Designing a minibinder for a bacterial DUF4326 domain-containing protein

This site asks a helical binder to fit a surface made mostly of loops, where flexible arginines and lysines lie among glycines and nonpolar side chains. Covering the nonpolar groups sheds water favorably, but covering a charged one is costly unless it finds a partner. The target is a bacterial DUF4326 domain-containing protein, or possibly one domain of it.

Target sequence: MMPKRIQMTRRKGGWRKDHPDAVVVARPSKWGNPYQGDGRGVDRAMLASLFGELMKRPEKSAFVEEVRRELRGKDLACWCPLDGPCHADVLLEIANRERE

Starting binder: SMAEVRRLERQIRALIRRAVAINRGLGSEENAELIAGLRRWLRDAVAAGNVYQLKKVRETAEYWVDDFYEDLQEKLARQ

A model of the two together, with the target as the first chain:
């Protein structure tokens, strides 16, 4: 099975029982997106794009290596709706990218 | 305002204390890491005087307290 995003929910008996091995990537997890909305309209595509650009910076190379090592093969849980963008998509790509 | 910042900080600290107490029964390292993250986020939001962020910290702390509590109840029910 290809690793996938899991949507966290506030409902009892929710995502944790169905996906016990999924890694939480929502804040305050260390995998959380440091870019956040200001309450005036959240553009999830923009926040995910900013996260993607951040991961390309040289000072993030150690973090990117950590993503590759620890998140490879893991489902990733976040609050974002599954039919929309999320920084977890960036993490999935990085973690499961084939080595060159 | 600073009064609102201090009120939210007190509320969040109380939630964090509950999360810690519940996690003593679970012994979860993953939960401990989430609690540490909440403390860091609280510290940063208080330092910035950022009421919007403090409300997000409170909502998140409330979620994890409920989640840890449910997990503890399920663990105890299996014993």
């Amino acid at each position: 099975m290809m690793p996938k995003r899991i949507q966290m929910t506030r409902r009892k008996g929710g995502w944790r029982k169905d996906h016990p091995d999924a890694v939480v990537v929502a804040r305050p997890s260390k995998w959380g997106n440091p870019y956040q909305g200001d309450g005036r309209g959240v553009d999830r595509a923009m926040l995910a794009s900013l996260f993607g650009e951040l991961m390309k910076r040289p000072e993030k190379s150690a973090f990117v290596e950590e993503v590759r090592r620890e998140l490879r093969g893991k489902d990733l849980a976040c609050w974002c709706p599954l039919d929309g963008p999320c920084h977890a998509d960036v993490l999935l790509e990085i973690a499961n990218r084939e080595r060159e | 305002s600073m009064a609102e910042v201090r009120r939210l900080e007190r509320q969040i600290r109380a939630l964090i204390r509950r999360a810690v107490a519940i996690n003593r029964g679970l012994g979860s390292e993953e939960n401990a890491e989430l609690i540490a993250g909440l403390r860091r986020w609280l510290r940063d939001a208080v330092a910035a005087g950022n009421v919007y962020q403090l409300k997000k910290v409170r909502e998140t702390a409330e979620y994890w307290v409920d989640d840890f509590y449910e997990d503890l109840q399920e663990k105890l029910a299996r014993q």

Every structure and binding outcome here is computed, and nothing has been measured.

The 79-residue binder starts with L38 and W41 of helix 2 against target P28. Helix 3 runs from Y52, on the target's G37–G39 loop, through Y63 and W64 near target M8, to D67 and D71, which pair with target R16. Each step changes the template, meaning the best design so far. Residues belong to the binder unless marked as the target's.

Step 1. The binder with E30D+L34E+Y63M+D67E is predicted to underperform the template by a wide margin. No reliable complex emerges. In the template, Y63 packs against target M8, R10 and W79 and hydrogen-bonds to target W15. Methionine has neither its ring nor its hydroxyl, a plausible cost, though the four changes cannot be separated.

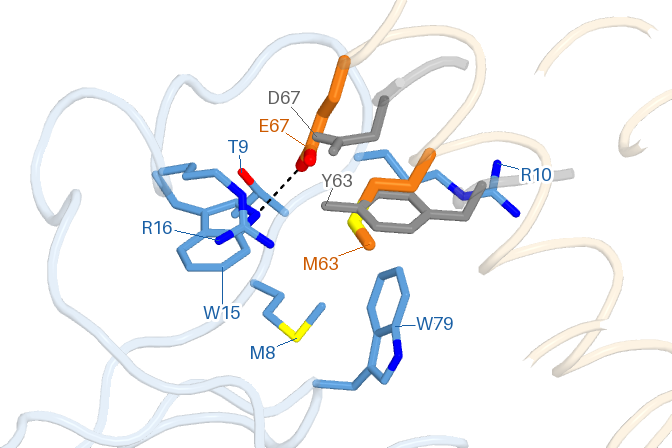
Y63M and D67E near target M8, R10, W15, R16 and W79, with old side chains gray, new ones orange and target residues blue. Dashes in these pictures mark polar contacts in a single prediction; the discussion ignores those that don't recur across predictions.

Step 2. For G37N+L38A+Y52N+Y63Q, the predicted direction of binding is sharply downward. The binder has no dependable placement. Three packing side chains shrink or turn polar together, probably weakening the hold on target P28, the target's G37–G39 loop and the area around target W79.

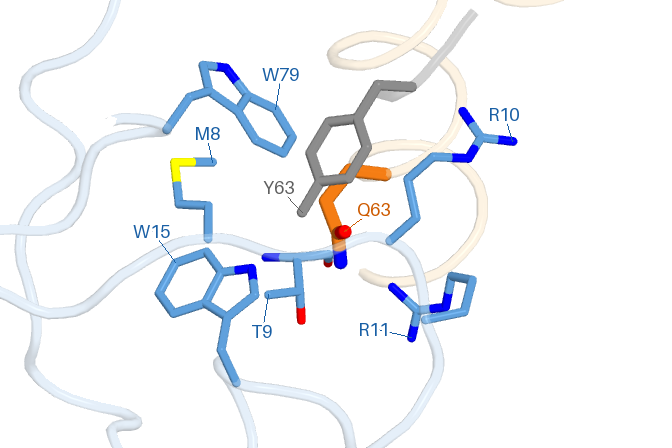
Y63Q beside target M8, R10, W15 and W79.

Step 3. Computationally, the binder carrying L34N+Y63H compares very unfavorably with the template. Its position is again uncertain. Histidine keeps a ring but may be too short to reproduce tyrosine's contacts. L34 only grazes target P28, yet making it polar could also contribute.

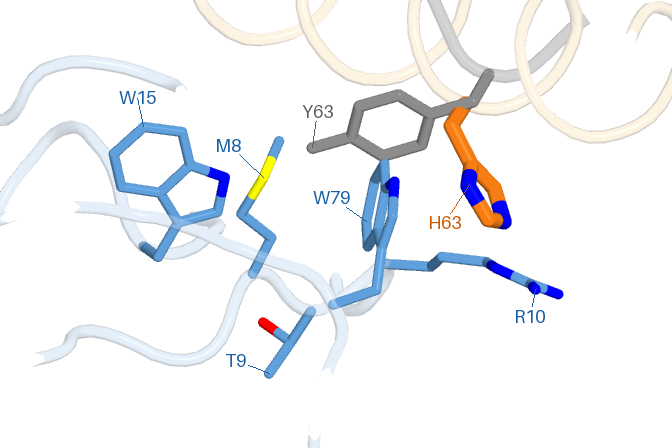
Y63H among target M8, R10, W15 and W79.

Step 4. L38F+R40S helps predicted binding and is carried into the template. Both on helix 2, F38 rests on target P28 as leucine did, while position 40 has no lasting contact before or after. Q53 gains packing against target Q36. An aromatic face suits a proline ring, and losing an arginine may ease repulsion from this basic site, so either change could be responsible.

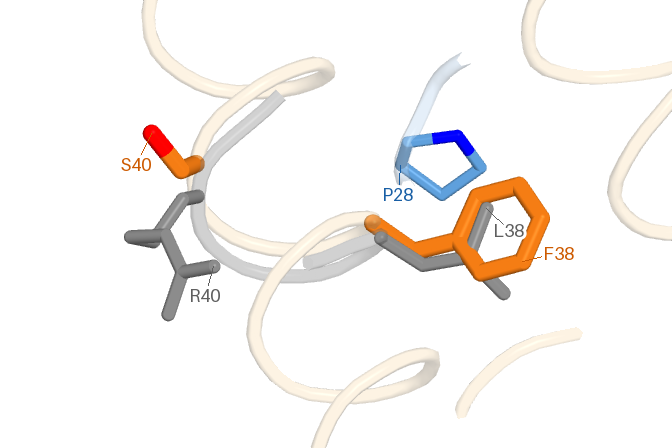
L38F and R40S, with target P28.

Step 5. With G37M+D67I, modelled binding is greatly diminished. The complex cannot be placed with confidence. G37 sits at the edge of target P28, where a long side chain may not fit, and isoleucine cannot keep the D67 salt bridge to target R16. This pair alone cannot distinguish those costs.

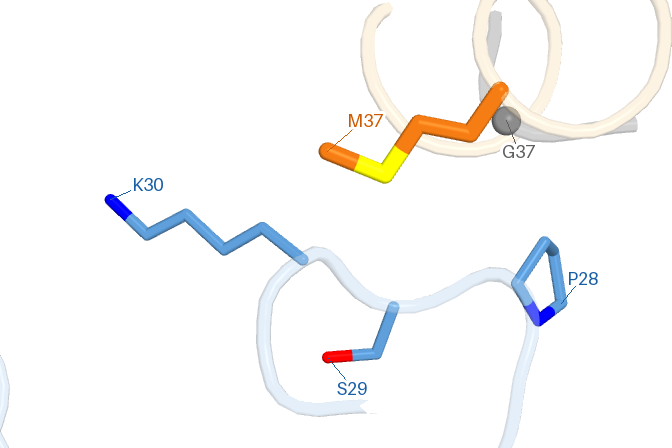
G37M near target P28, S29 and K30.

Step 6. The binder with F38Y+Y52N is expected to fall far short of the template. Y38 still packs on target P28, and T60 gains contact with target W79. However, Y52 lay across target G37, D38 and G39, whereas asparagine only brushes target D38. Glycines expose backbone that a flat ring can cover, so that loss is a likely cause, though the new hydroxyl at 38 may share the blame.

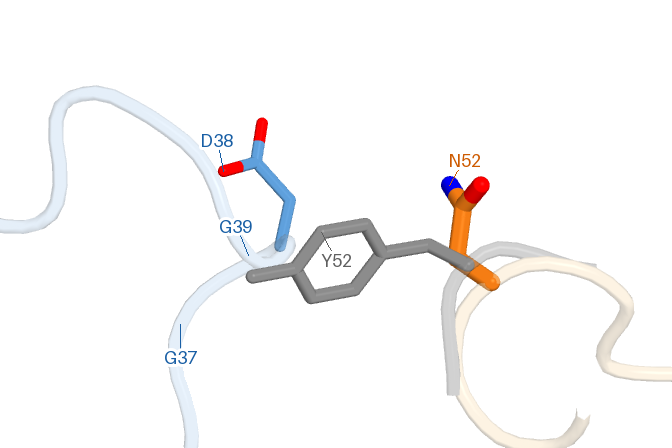
Y52N beside target G37, D38 and G39.

Step 7. L34V+Y63V+W64E+D67E sends predicted binding steeply downward. The binder shifts: positions 63, 64 and 67 lose steady contact, V34 hardly reaches target P28, and E70 leaves target K12. S40 and D44 form polar contacts with target R27, and N50 with the backbone of target G37. These apparently cannot make up for the losses, including W64's packing on target M8 and V24.

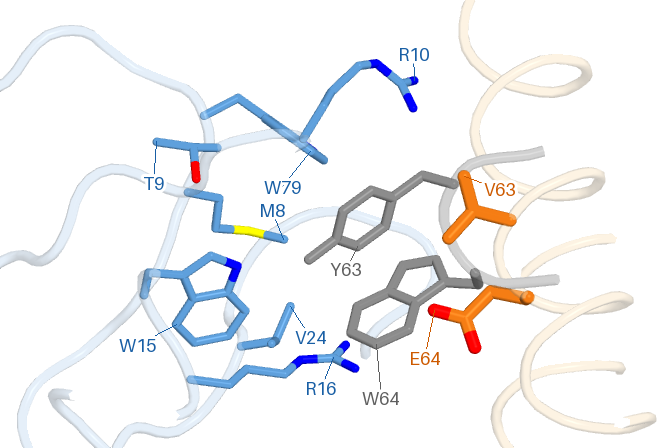
Y63V and W64E with target M8, R10, W15, V24 and W79.

Step 8. In the computed comparison, E33Q+L34F binds more favorably than the template and replaces it. L34 had packed on target P28 alone, while F34 spreads over target V24, P28 and S29. Position 33 has no steady contact in either form, and E70 loses a salt bridge to target K12. Broader coverage by the ring is the likeliest explanation, although L34F is not tested alone.

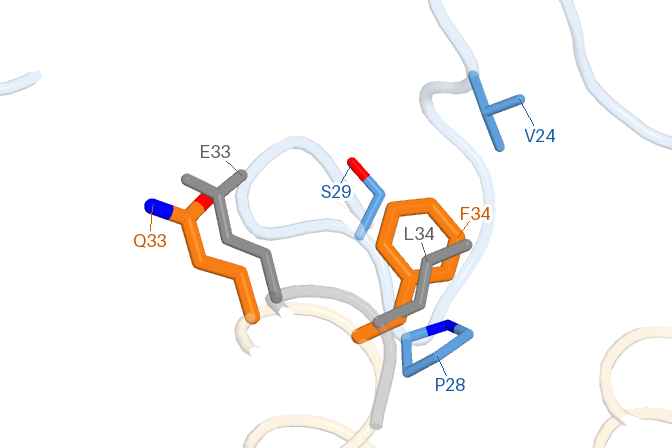
L34F and E33Q near target V24, P28 and S29.

Step 9. F38Y+W41Y badly hurts predicted binding. No convincing arrangement is found. W41 had packed on target R27 and P28 and hydrogen-bonded to target Q36, and tyrosine's smaller ring and differently placed donor may not manage both jobs. F38Y, shared with step 6, also remains suspect.

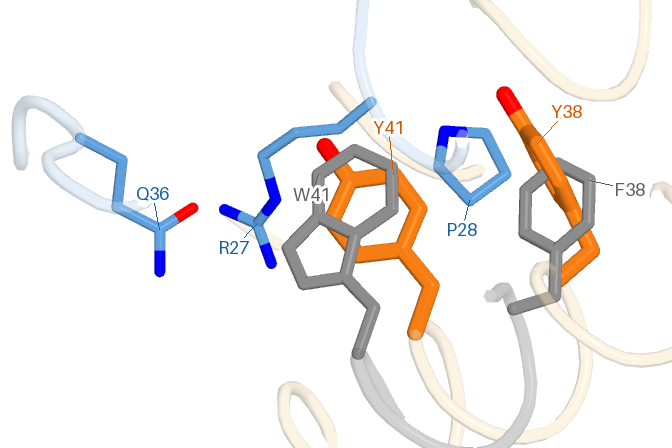
W41Y and F38Y beside target R27, P28 and Q36.

Step 10. With F34Y+D67V, modelled binding is essentially unaffected, and the template stays. Y34 keeps only target S29 of its three partners, and W64 loses target M8. V67 packs against target R16 in place of a salt bridge, presumably using the arginine's hydrocarbon portion. Opposing effects could cancel, but that bridge looks dispensable, which points toward G37M in step 5.

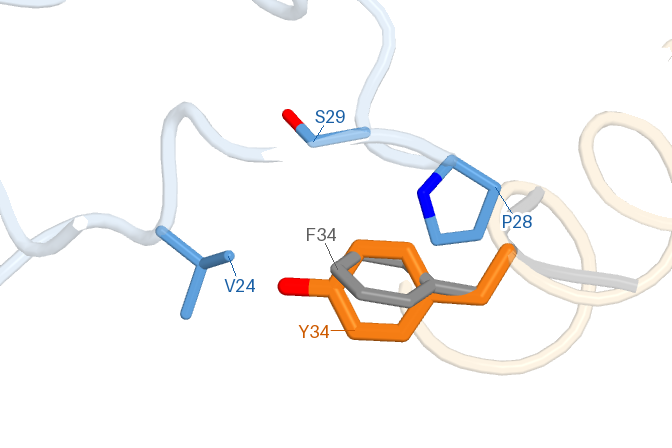
F34Y with target V24, P28 and S29.

Step 11. The binder with G37Y+E59D+T60G+E70R is predicted to trail the template heavily. Its placement is unreliable. Tyrosine may crowd position 37, glycine at 60 can loosen helix 3, and R70 brings a positive charge near target K12. E59D also shortens the side chain paired with target R10. The individual effects are unresolved.

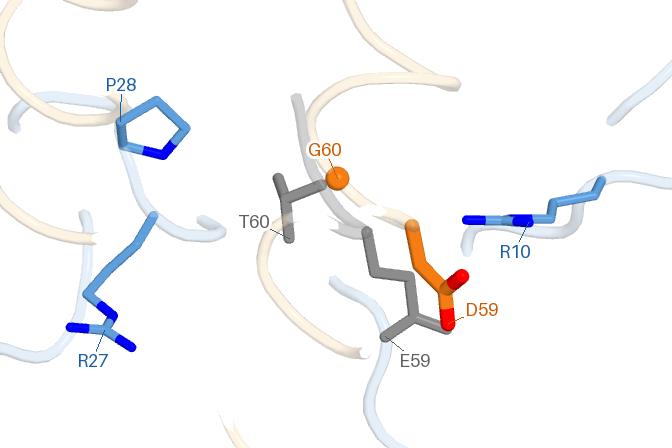
E59D and T60G near target R10, R27 and P28.

Step 12. For T60M+Y63S, expected binding moves strongly downward. No trustworthy complex forms in the model. Serine keeps a hydroxyl but lacks tyrosine's reach and packing surface. Methionine may also be too large where T60 lightly touches target R27 and P28.

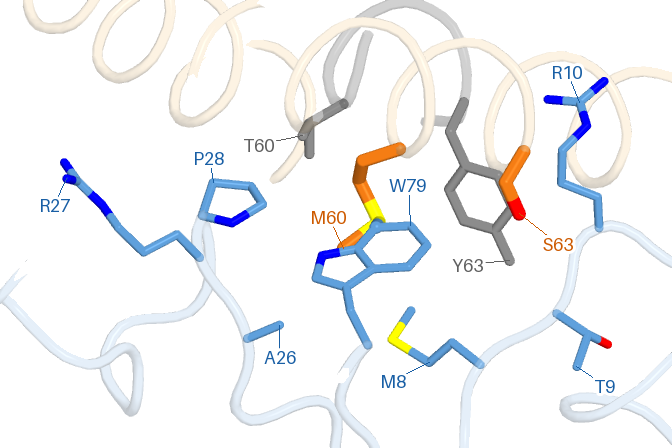
Y63S and T60M with target M8, R10, R27, P28 and W79.

Step 13. Computationally, Q53K+Y63S binds much less favorably than the template. S63 only skims target R10 and W79 and has no hydrogen bond to target W15, while K53 loosens the contact with target Q36. E59 loses its salt bridge to target R10, and W64 loses target M8, suggesting that Y63 also supports its neighbors' contacts.

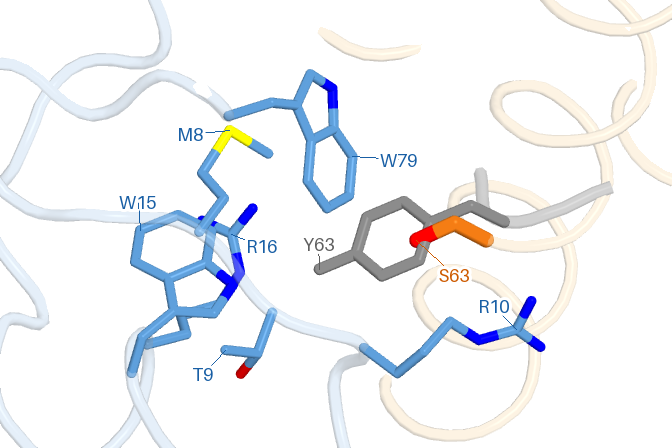
Y63S beside target M8, R10, W15 and W79.

Step 14. Y63W+E70D is predicted to hurt binding severely. W63 packs on target R10, W15 and W79 and hydrogen-bonds to the backbone of target R10, while D70 gains a salt bridge to target K12. Tyrosine's packing on target M8 and hydrogen bond to target W15 disappear. Those losses may matter, but the contacts do not readily explain so large a drop.

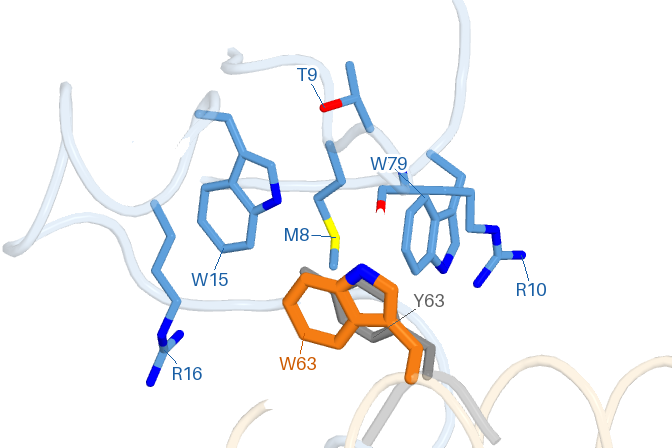
Y63W among target M8, R10, W15 and W79.

Step 15. With R24E+N31L+E59D+D67V, modelled binding is enhanced, and this design becomes the template. D59 trades packing and a salt bridge with target R10 for a backbone hydrogen bond, and V67 again packs on target R16. Q33 gains contact with target K30, and W64 with target W15. Positions 24, on helix 1, and 31 make no steady contact but might act through overall charge or helix stability. No single change can take the credit.

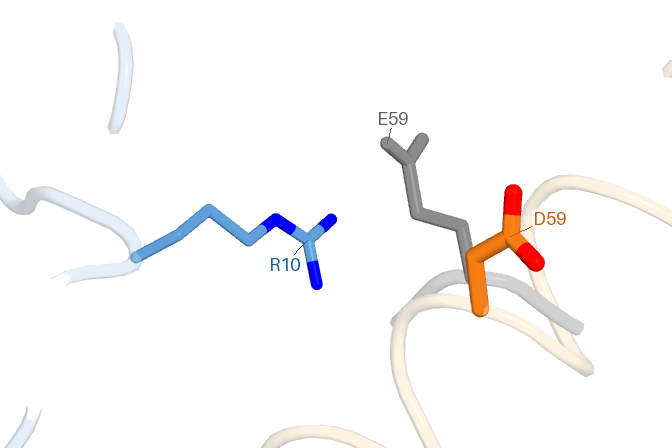
E59D beside target R10.

Step 16. The binder with G37L+F38L+W41F+K56T is expected to underperform the template greatly. It finds no secure position. The changes add bulk at 37, remove a ring from target P28 and eliminate the W41 hydrogen bond to target Q36, each a plausible cost. K56 had only slight contact with target Q36.

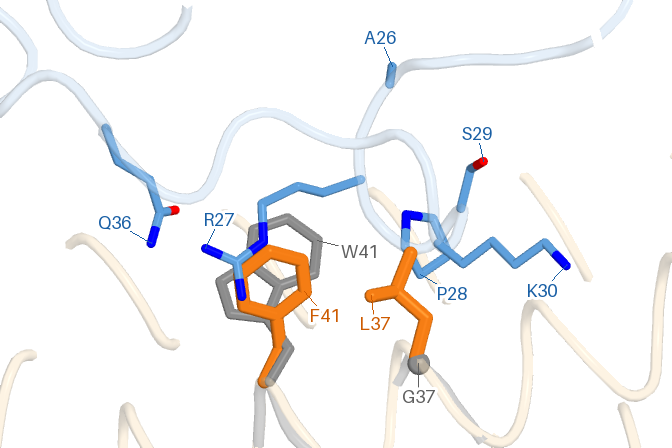
W41F and G37L near target R27, P28 and Q36, with the variant overlaid on the template's pose.

The best design overall comes from step 15 and carries R24E+N31L+E33Q+L34F+L38F+R40S+E59D+D67V. It is predicted to bind far better than the starting binder, with a confidently modelled interface.

Final binder: SMAEVRRLERQIRALIRRAVAINEGLGSEELAQFIAGFRSWLRDAVAAGNVYQLKKVRDTAEYWVDVFYEDLQEKLARQ

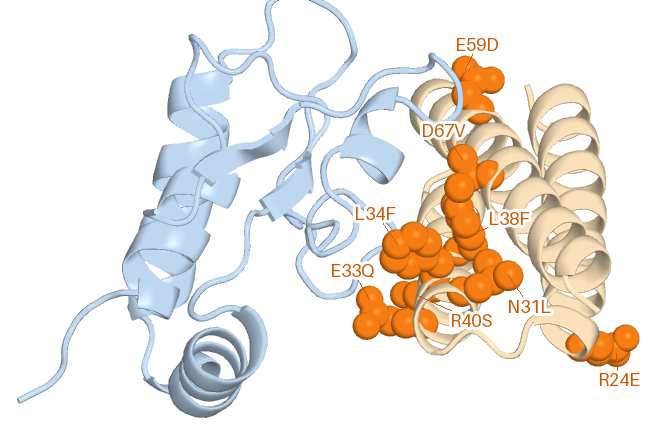
The final complex, with the target pale blue, the binder pale orange and side chains that differ from the start as orange spheres.

The predictions favor two aromatic groups on the binder, though all the evidence comes from combined changes. On helix 2, F34, F38 and W41 gather around target P28, with W41 also hydrogen-bonding to target Q36. On helix 3, Y63 packs on target R10 and W79 and hydrogen-bonds to target W15 and the backbone of target T9, while W64 covers target M8, W15 and V24. Y52 and Q53 add a flat ring and a polar amide along the target's Q36–G39 loop.

Around these, the models favor acidic E70 and D71 facing target K12 and R16, and accept valine at 67 and aspartate at 59. An added salt bridge does not by itself signal better predicted binding. Avoid replacing Y63, even with another aromatic, or enlarging G37, since every design that does either fares far worse. The same caution, on fewer examples, applies to tyrosine at 38 and to smaller side chains at 41, 52 and 64.